Interviewer: What is the target, and where does the binder sit?

Designer: It is a DUF3347 domain-containing protein from Arenibacter. A 67-residue minibinder with three helices lies against a site made mostly of loops. All structures and outcomes here are computed, not measured.

Interviewer: The target sequence is: MKRKNVSMRMLTLGLVTVMTMSCKEAKKEAVQEKNAVTVEAKTNTRETTAAGTIIDSYLELKDALVADSQENAAKAGETMLKKIAEFDMASIEASEQSELKAIIATAKDKATQITKGDIATQRAHFEGLSSAIVDFVAIAGTPTTLYQQFCPMYNNNKGGMWVSAVKAVKNPYFGSGMLNCGFVQAEIN

The starting binder is: QNFDFFAEPAGGVSVEQMMEMFERYMRILLERLRKADAEDREEVLEQMRSLMEDQDEFLRRQAAANQ

Each trial alters the best design so far, the parent. Is binding enhanced by Y25H?

Designer: No, it is predicted to diminish. In helix 2, binder Tyr25 rests against target Pro152, Met153 and Cys181 and hydrogen-bonds to the Gly182 backbone. Histidine yields no reliable pose, perhaps because it cannot reach as far.

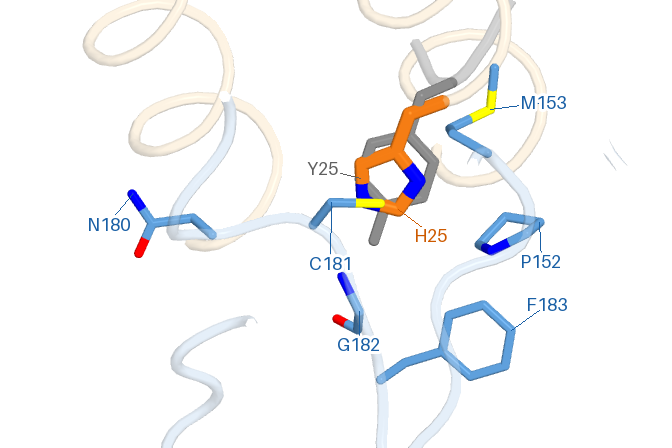
Y25H near target Pro152, Met153 and Gly182, with the old side chain gray, the new orange and target residues blue. Throughout, dashed lines are the polar contacts of just the one model drawn; only those that persist from model to model count as bonds in the text.

Interviewer: How do F22M, R24E and R32A change affinity?

Designer: They probably lower it. Along helix 2, Met22 keeps target Met178, but Glu24 loses Asn157 and Ala32 loses Phe183. The binder shifts and its Tyr25 hydrogen bond disappears, which may add to the cost.

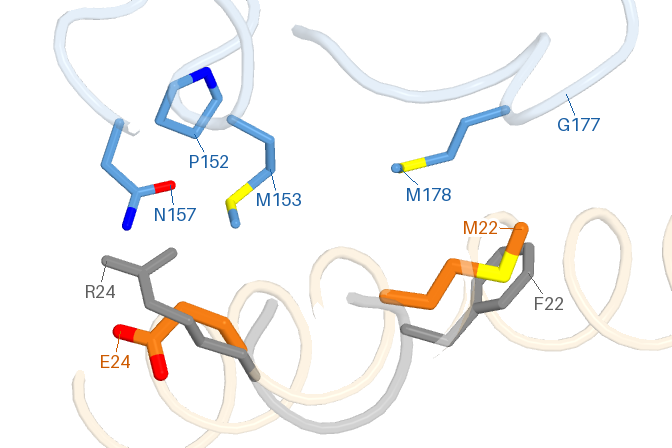
R24E and F22M near target Met153, Asn157 and Met178.

Interviewer: Do F3L, P9V and Y25R make a weaker or stronger partner?

Designer: Much weaker, the prediction says, with no dependable placement. Binder Phe3 and Pro9 only graze the target, so the likeliest cause is trading the packed Tyr25 ring for a flexible, charged chain.

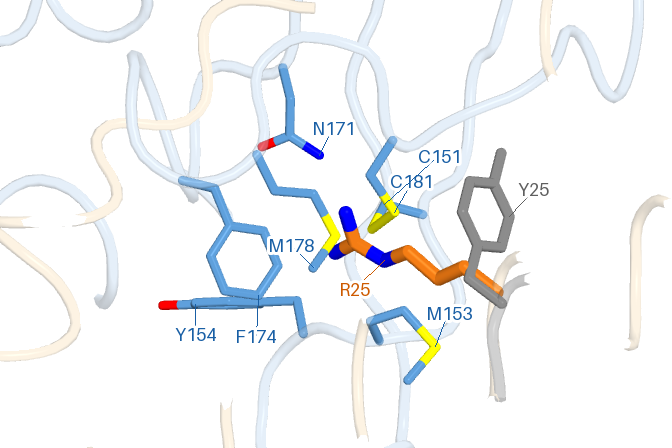
Y25R overlaid on the parent's pose near target Met153, Phe174 and Cys181.

Interviewer: Is Y25G likely to gain or lose affinity?

Designer: It is predicted to lose a great deal, and the pose is uncertain. Glycine removes both ring and hydroxyl, and may also loosen helix 2.

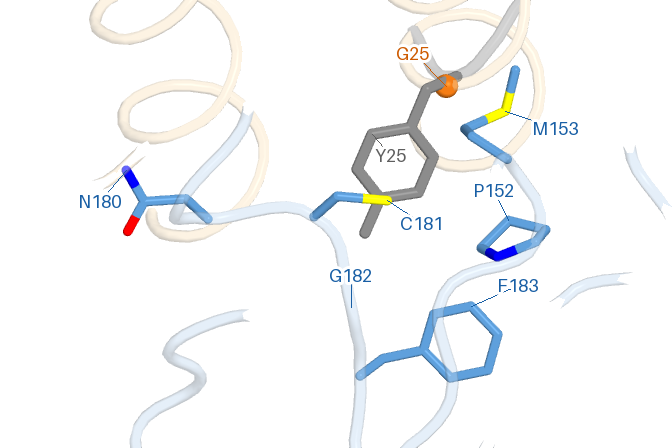
Y25G overlaid on the parent's pose near target Pro152, Met153 and Gly182.

Interviewer: Do D4H, M21I and R24N weaken or strengthen the grip?

Designer: They weaken the modelled grip. Binder Ile21 adds target Met178 and His4 brushes Asn156, but Asn24 only skims Met153, whereas arginine lies against both Met153 and Asn157. The lost reach may outweigh the gains.

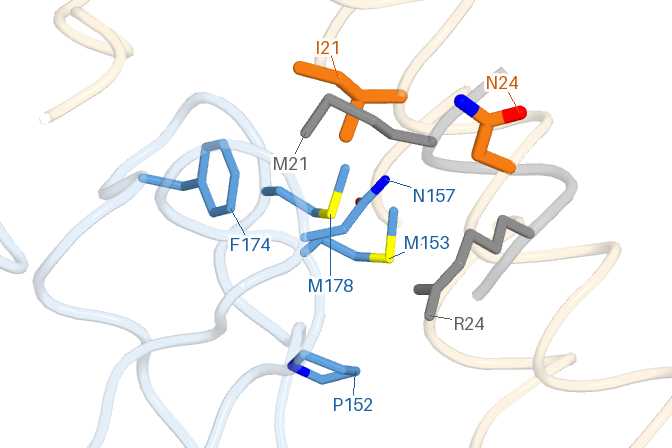
M21I and R24N near target Met153, Asn157 and Met178.

Interviewer: Is L51F better, worse or a tie?

Designer: Better, by prediction, and it becomes the parent. Both side chains reach from helix 3 to target Met178, though the pose moves. A broad aromatic ring may fit that flexible, nonpolar methionine more snugly.

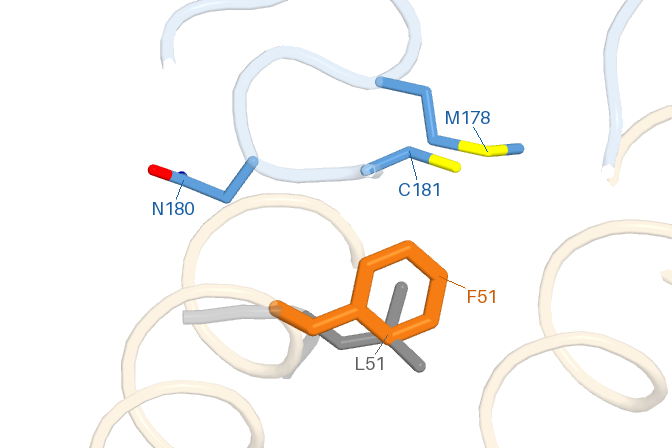
L51F near target Met178, Asn180 and Cys181.

Interviewer: Is binding enhanced by P9M, A10Y and S50G?

Designer: No, computed binding diminishes. In helix 1, Tyr10 meets target Gly177 and Met9 grazes Arg123 and Ser176. In helix 3, Gly50 keeps the backbone hydrogen bond to target Asn180 but loses serine's packing. Meanwhile binder Phe5 leaves Phe174, and Phe6 leaves Tyr154 and Asn155, apparently a poor trade.

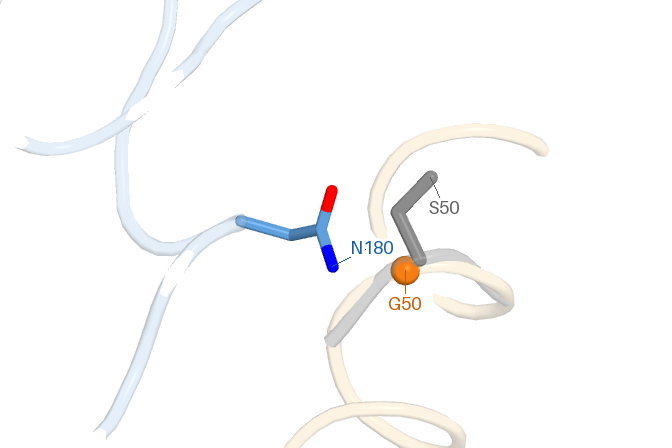
S50G beside target Asn180.

Interviewer: How does A10Y alone change affinity?

Designer: It is expected to lower it. Neither alanine nor tyrosine holds a steady contact here. The effect may be indirect: binder Phe6 moves from target Tyr154 and Asn155 to Phe174, and binder Met18 leaves Gly177.

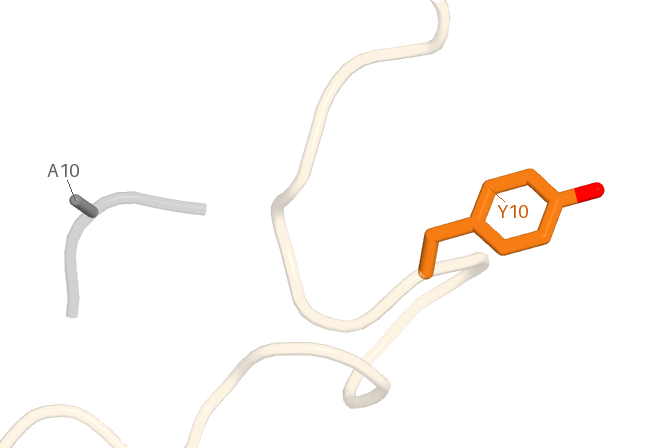
A10Y, with no target residue close enough to draw.

Interviewer: Do D4Q, A10Y and M21L make a weaker or stronger partner?

Designer: Far weaker, as modelled. Binder Tyr10 reaches target Gly177, but Leu21 loses Met178, Gln4 loses its light contacts, and Phe5 and Phe6 give up Phe174 and Asn155. The blame cannot be pinned on one swap.

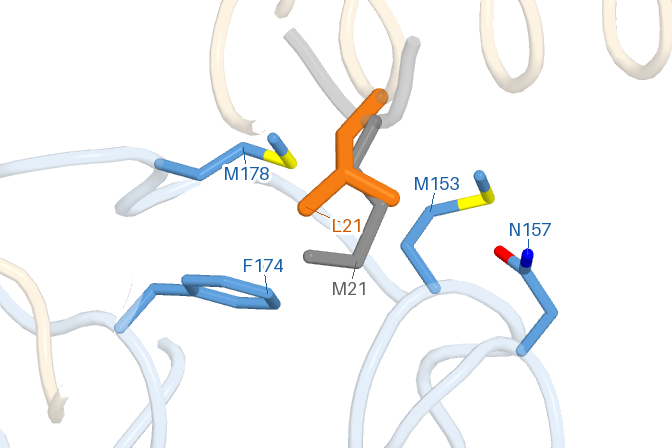
M21L near target Met153, Phe174 and Met178.

Interviewer: Are Y25H, A36E and D37T likely to gain or lose affinity?

Designer: A large loss is predicted, with no trustworthy pose. Binder Ala36 and Asp37 sit in a loop without steady target contacts, so suspicion falls on Y25H, which also hurts alone.

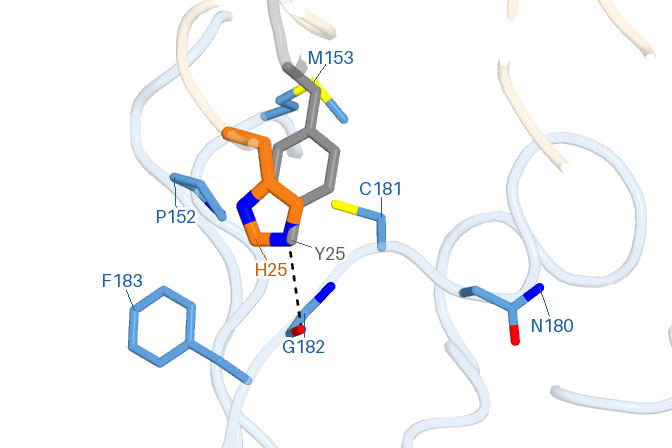
Y25H near target Pro152, Cys181 and Gly182.

Interviewer: Do F5I, M18Y and L59M weaken or strengthen the grip?

Designer: They greatly weaken the predicted grip, and no clear placement emerges. In the parent, Phe5 lies against target Phe174 and Gly177, Met18 also meets Gly177, and Leu59 has no steady partner. Reshaping both side chains around that glycine may spoil the fit.

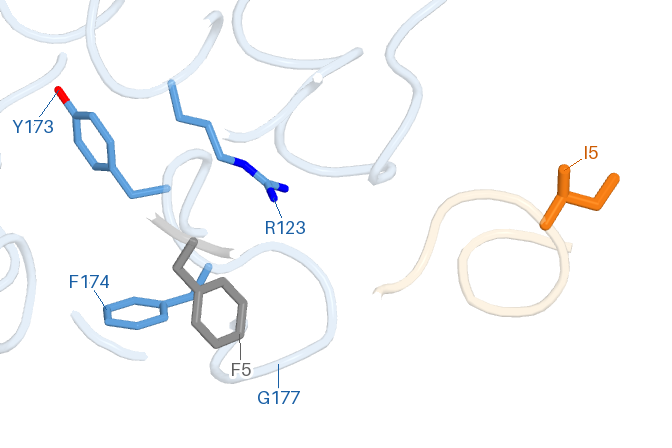
F5I overlaid on the parent's pose near target Phe174 and Gly177.

Interviewer: N2T, F22M and Q47N together: better, worse or a tie?

Designer: Better, as computed, so all three join L51F in the parent. Binder Met22 touches target Met153 as well as Met178, perhaps because it bends where a ring cannot. Thr2 and Asn47 remain peripheral. As the pose adjusts, binder Tyr25 gains Phe183 and Phe51 gains Met153, while Phe5, Phe6 and Met18 shed contacts. The credit belongs to the set.

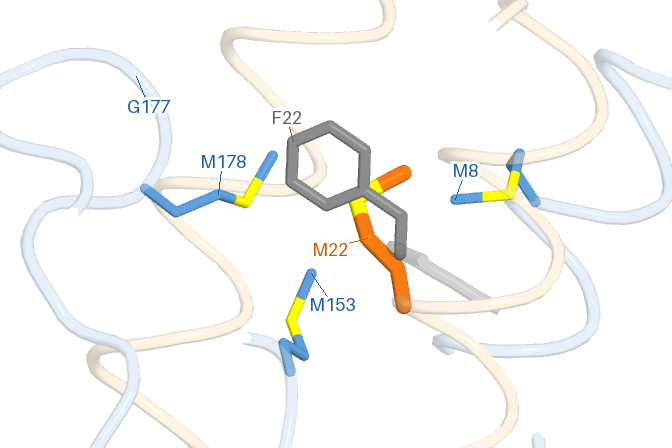
F22M near target Met153 and Met178.

Interviewer: Is binding enhanced by P9M, M21L and S50G?

Designer: No, it is sharply diminished in the prediction. Binder Met9 finds target Asp68 and Leu21 keeps Met153, but Gly50 loses its packing against Asn180, Met22 leaves Met153 and Phe51 leaves Cys181. Both trials containing M21L fare badly, hinting that a branched chain fits poorly there.

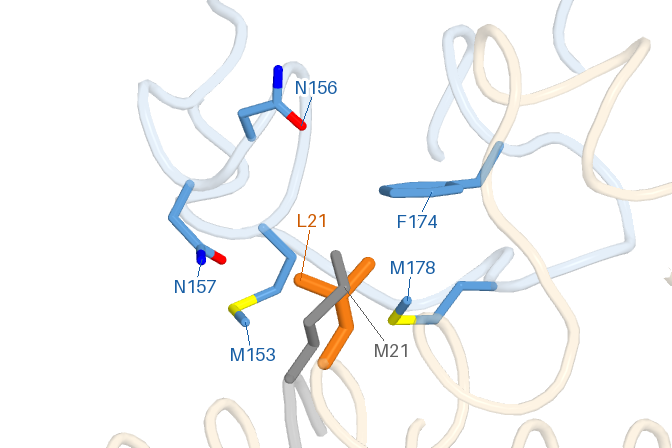
M21L near target Met153, Asn156 and Asn157.

Interviewer: How does F6W change affinity?

Designer: Predicted affinity is about unchanged, so the parent stays. Binder Phe6 has no steady contact by now. Tryptophan reaches target Gly177, but an added contact need not bring a gain.

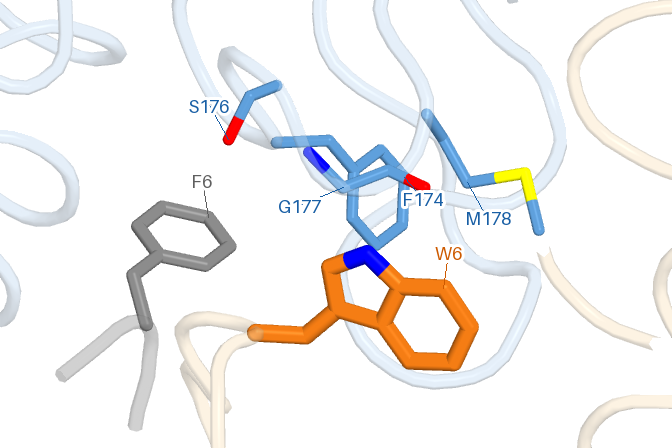
F6W near target Phe174 and Gly177.

Interviewer: On this parent, do P9M, A10Y and S50G make a weaker or stronger partner?

Designer: Stronger, it appears from the prediction, and all three carry forward. Binder Met9 and Tyr10 now cover target Gly177, whose lack of a side chain leaves its backbone accessible. Tyr10 hydrogen-bonds to that backbone and touches Met178. Binder Gly50 keeps its bond to Asn180, while Asp54 and Arg61 gain bonds to the Cys181 and Ser176 backbones, though Phe51 leaves Met178 and Cys181.

The same swaps hurt the earlier parent. Possibly they cost less now because the Phe5 and Phe6 contacts they displace are already gone.

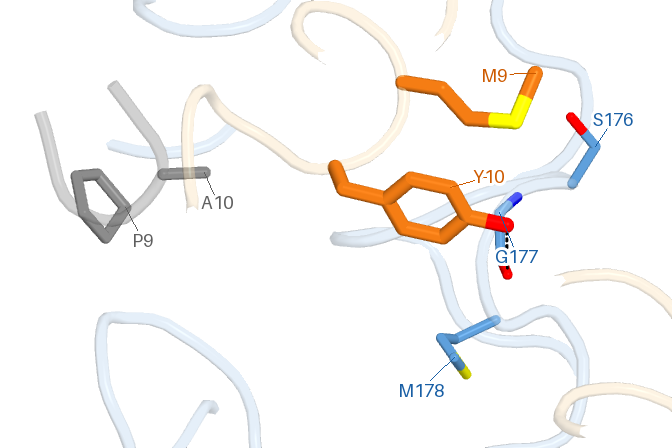
P9M and A10Y near target Ser176, Gly177 and Met178.

Interviewer: Are M21Y, Y25I and F51M likely to gain or lose affinity?

Designer: They are expected to lose heavily. Binder Ile25 keeps only target Pro152 and cannot make tyrosine's hydrogen bond to Gly182. Binder Met51 trades Met153 for Cys181. New hydrogen bonds, from binder Tyr21 to Asn157 and Arg32 to the Val184 backbone, apparently cannot compensate.

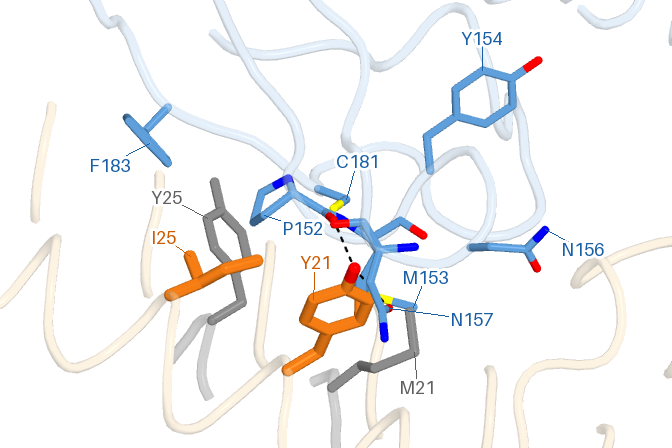
Y25I and M21Y near target Pro152, Met153 and Asn157.

Interviewer: Do I28M, E39V and D56Q weaken or strengthen the grip?

Designer: They weaken the computed grip severely. Binder Met28 keeps target Pro152 and adds Phe183, while Met21 loses Asn156. Positions 39 and 56 in helix 3 have no steady partners before or after. The contacts do not explain so large a drop.

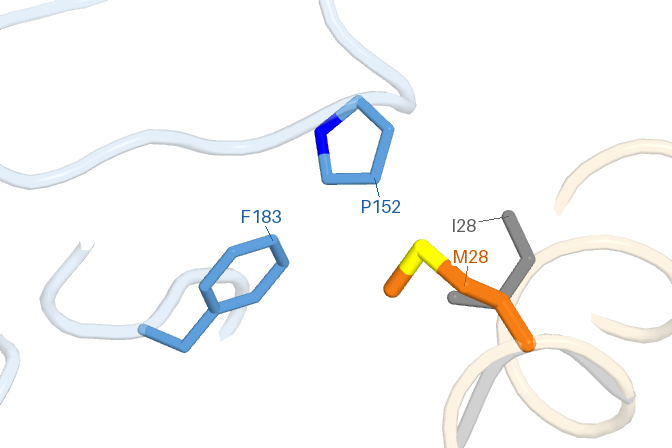
I28M near target Pro152 and Phe183.

Interviewer: A38T, D54I and F58M: better, worse or a tie?

Designer: Far worse, by prediction, with no settled pose. In helix 3, Asp54 hydrogen-bonds to the backbone of target Leu179, Asn180 and Cys181, and to the Asn180 side chain. Isoleucine's side chain can do none of that. Binder Ala38 has no steady contact, but Phe58 rests against target Met178, so its swap may contribute too.

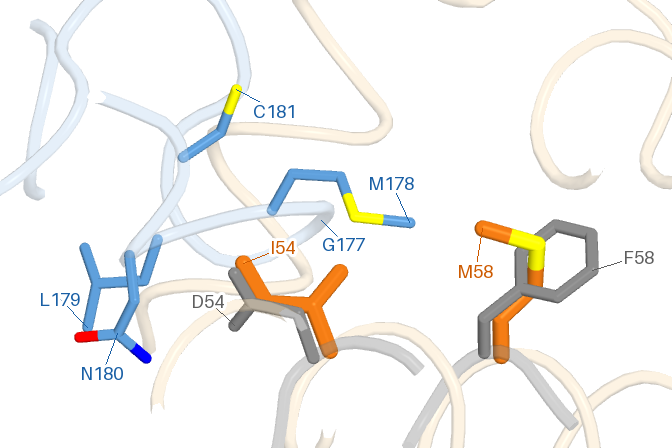
D54I and F58M overlaid on the parent's pose near target Met178, Leu179 and Asn180.

Interviewer: Which design is best overall?

Designer: The one carrying N2T, P9M, A10Y, F22M, Q47N, S50G and L51F. It is predicted to be far better than the start, with a confidently modelled interface.

Its sequence is: QTFDFFAEMYGGVSVEQMMEMMERYMRILLERLRKADAEDREEVLENMRGFMEDQDEFLRRQAAANQ

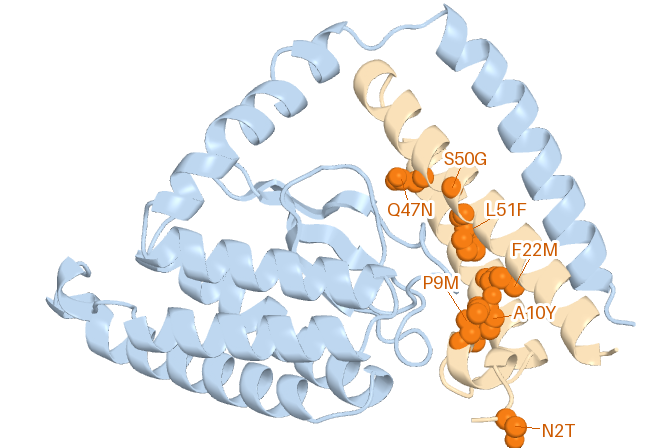
The final complex, with the target pale blue, the binder pale orange and changed side chains as orange spheres.

Interviewer: What does this target want from a binder?

Designer: The predictions most clearly favor tyrosine at binder position 25, its ring against target Pro152, Met153, Cys181 and Phe183 and its hydroxyl bonded to the Gly182 backbone. They also favor a small, polar Asp54 facing the backbone from Leu179 to Cys181, though that evidence comes from a combined trial.

Around target Met153 and Met178, they favor nonpolar side chains: Phe51, which helps alone, and Met21, Met22 and Phe58, whose roles are inferred. Binder Met9 and Tyr10 over target Gly177, together with Gly50, help only in a suitable parent.

They argue against replacing Tyr25 and, less directly, against a nonpolar position 54, branching at 21 or shortening Arg24. Extra contacts at the edge seem a poor exchange for the packing and hydrogen bonds at the center.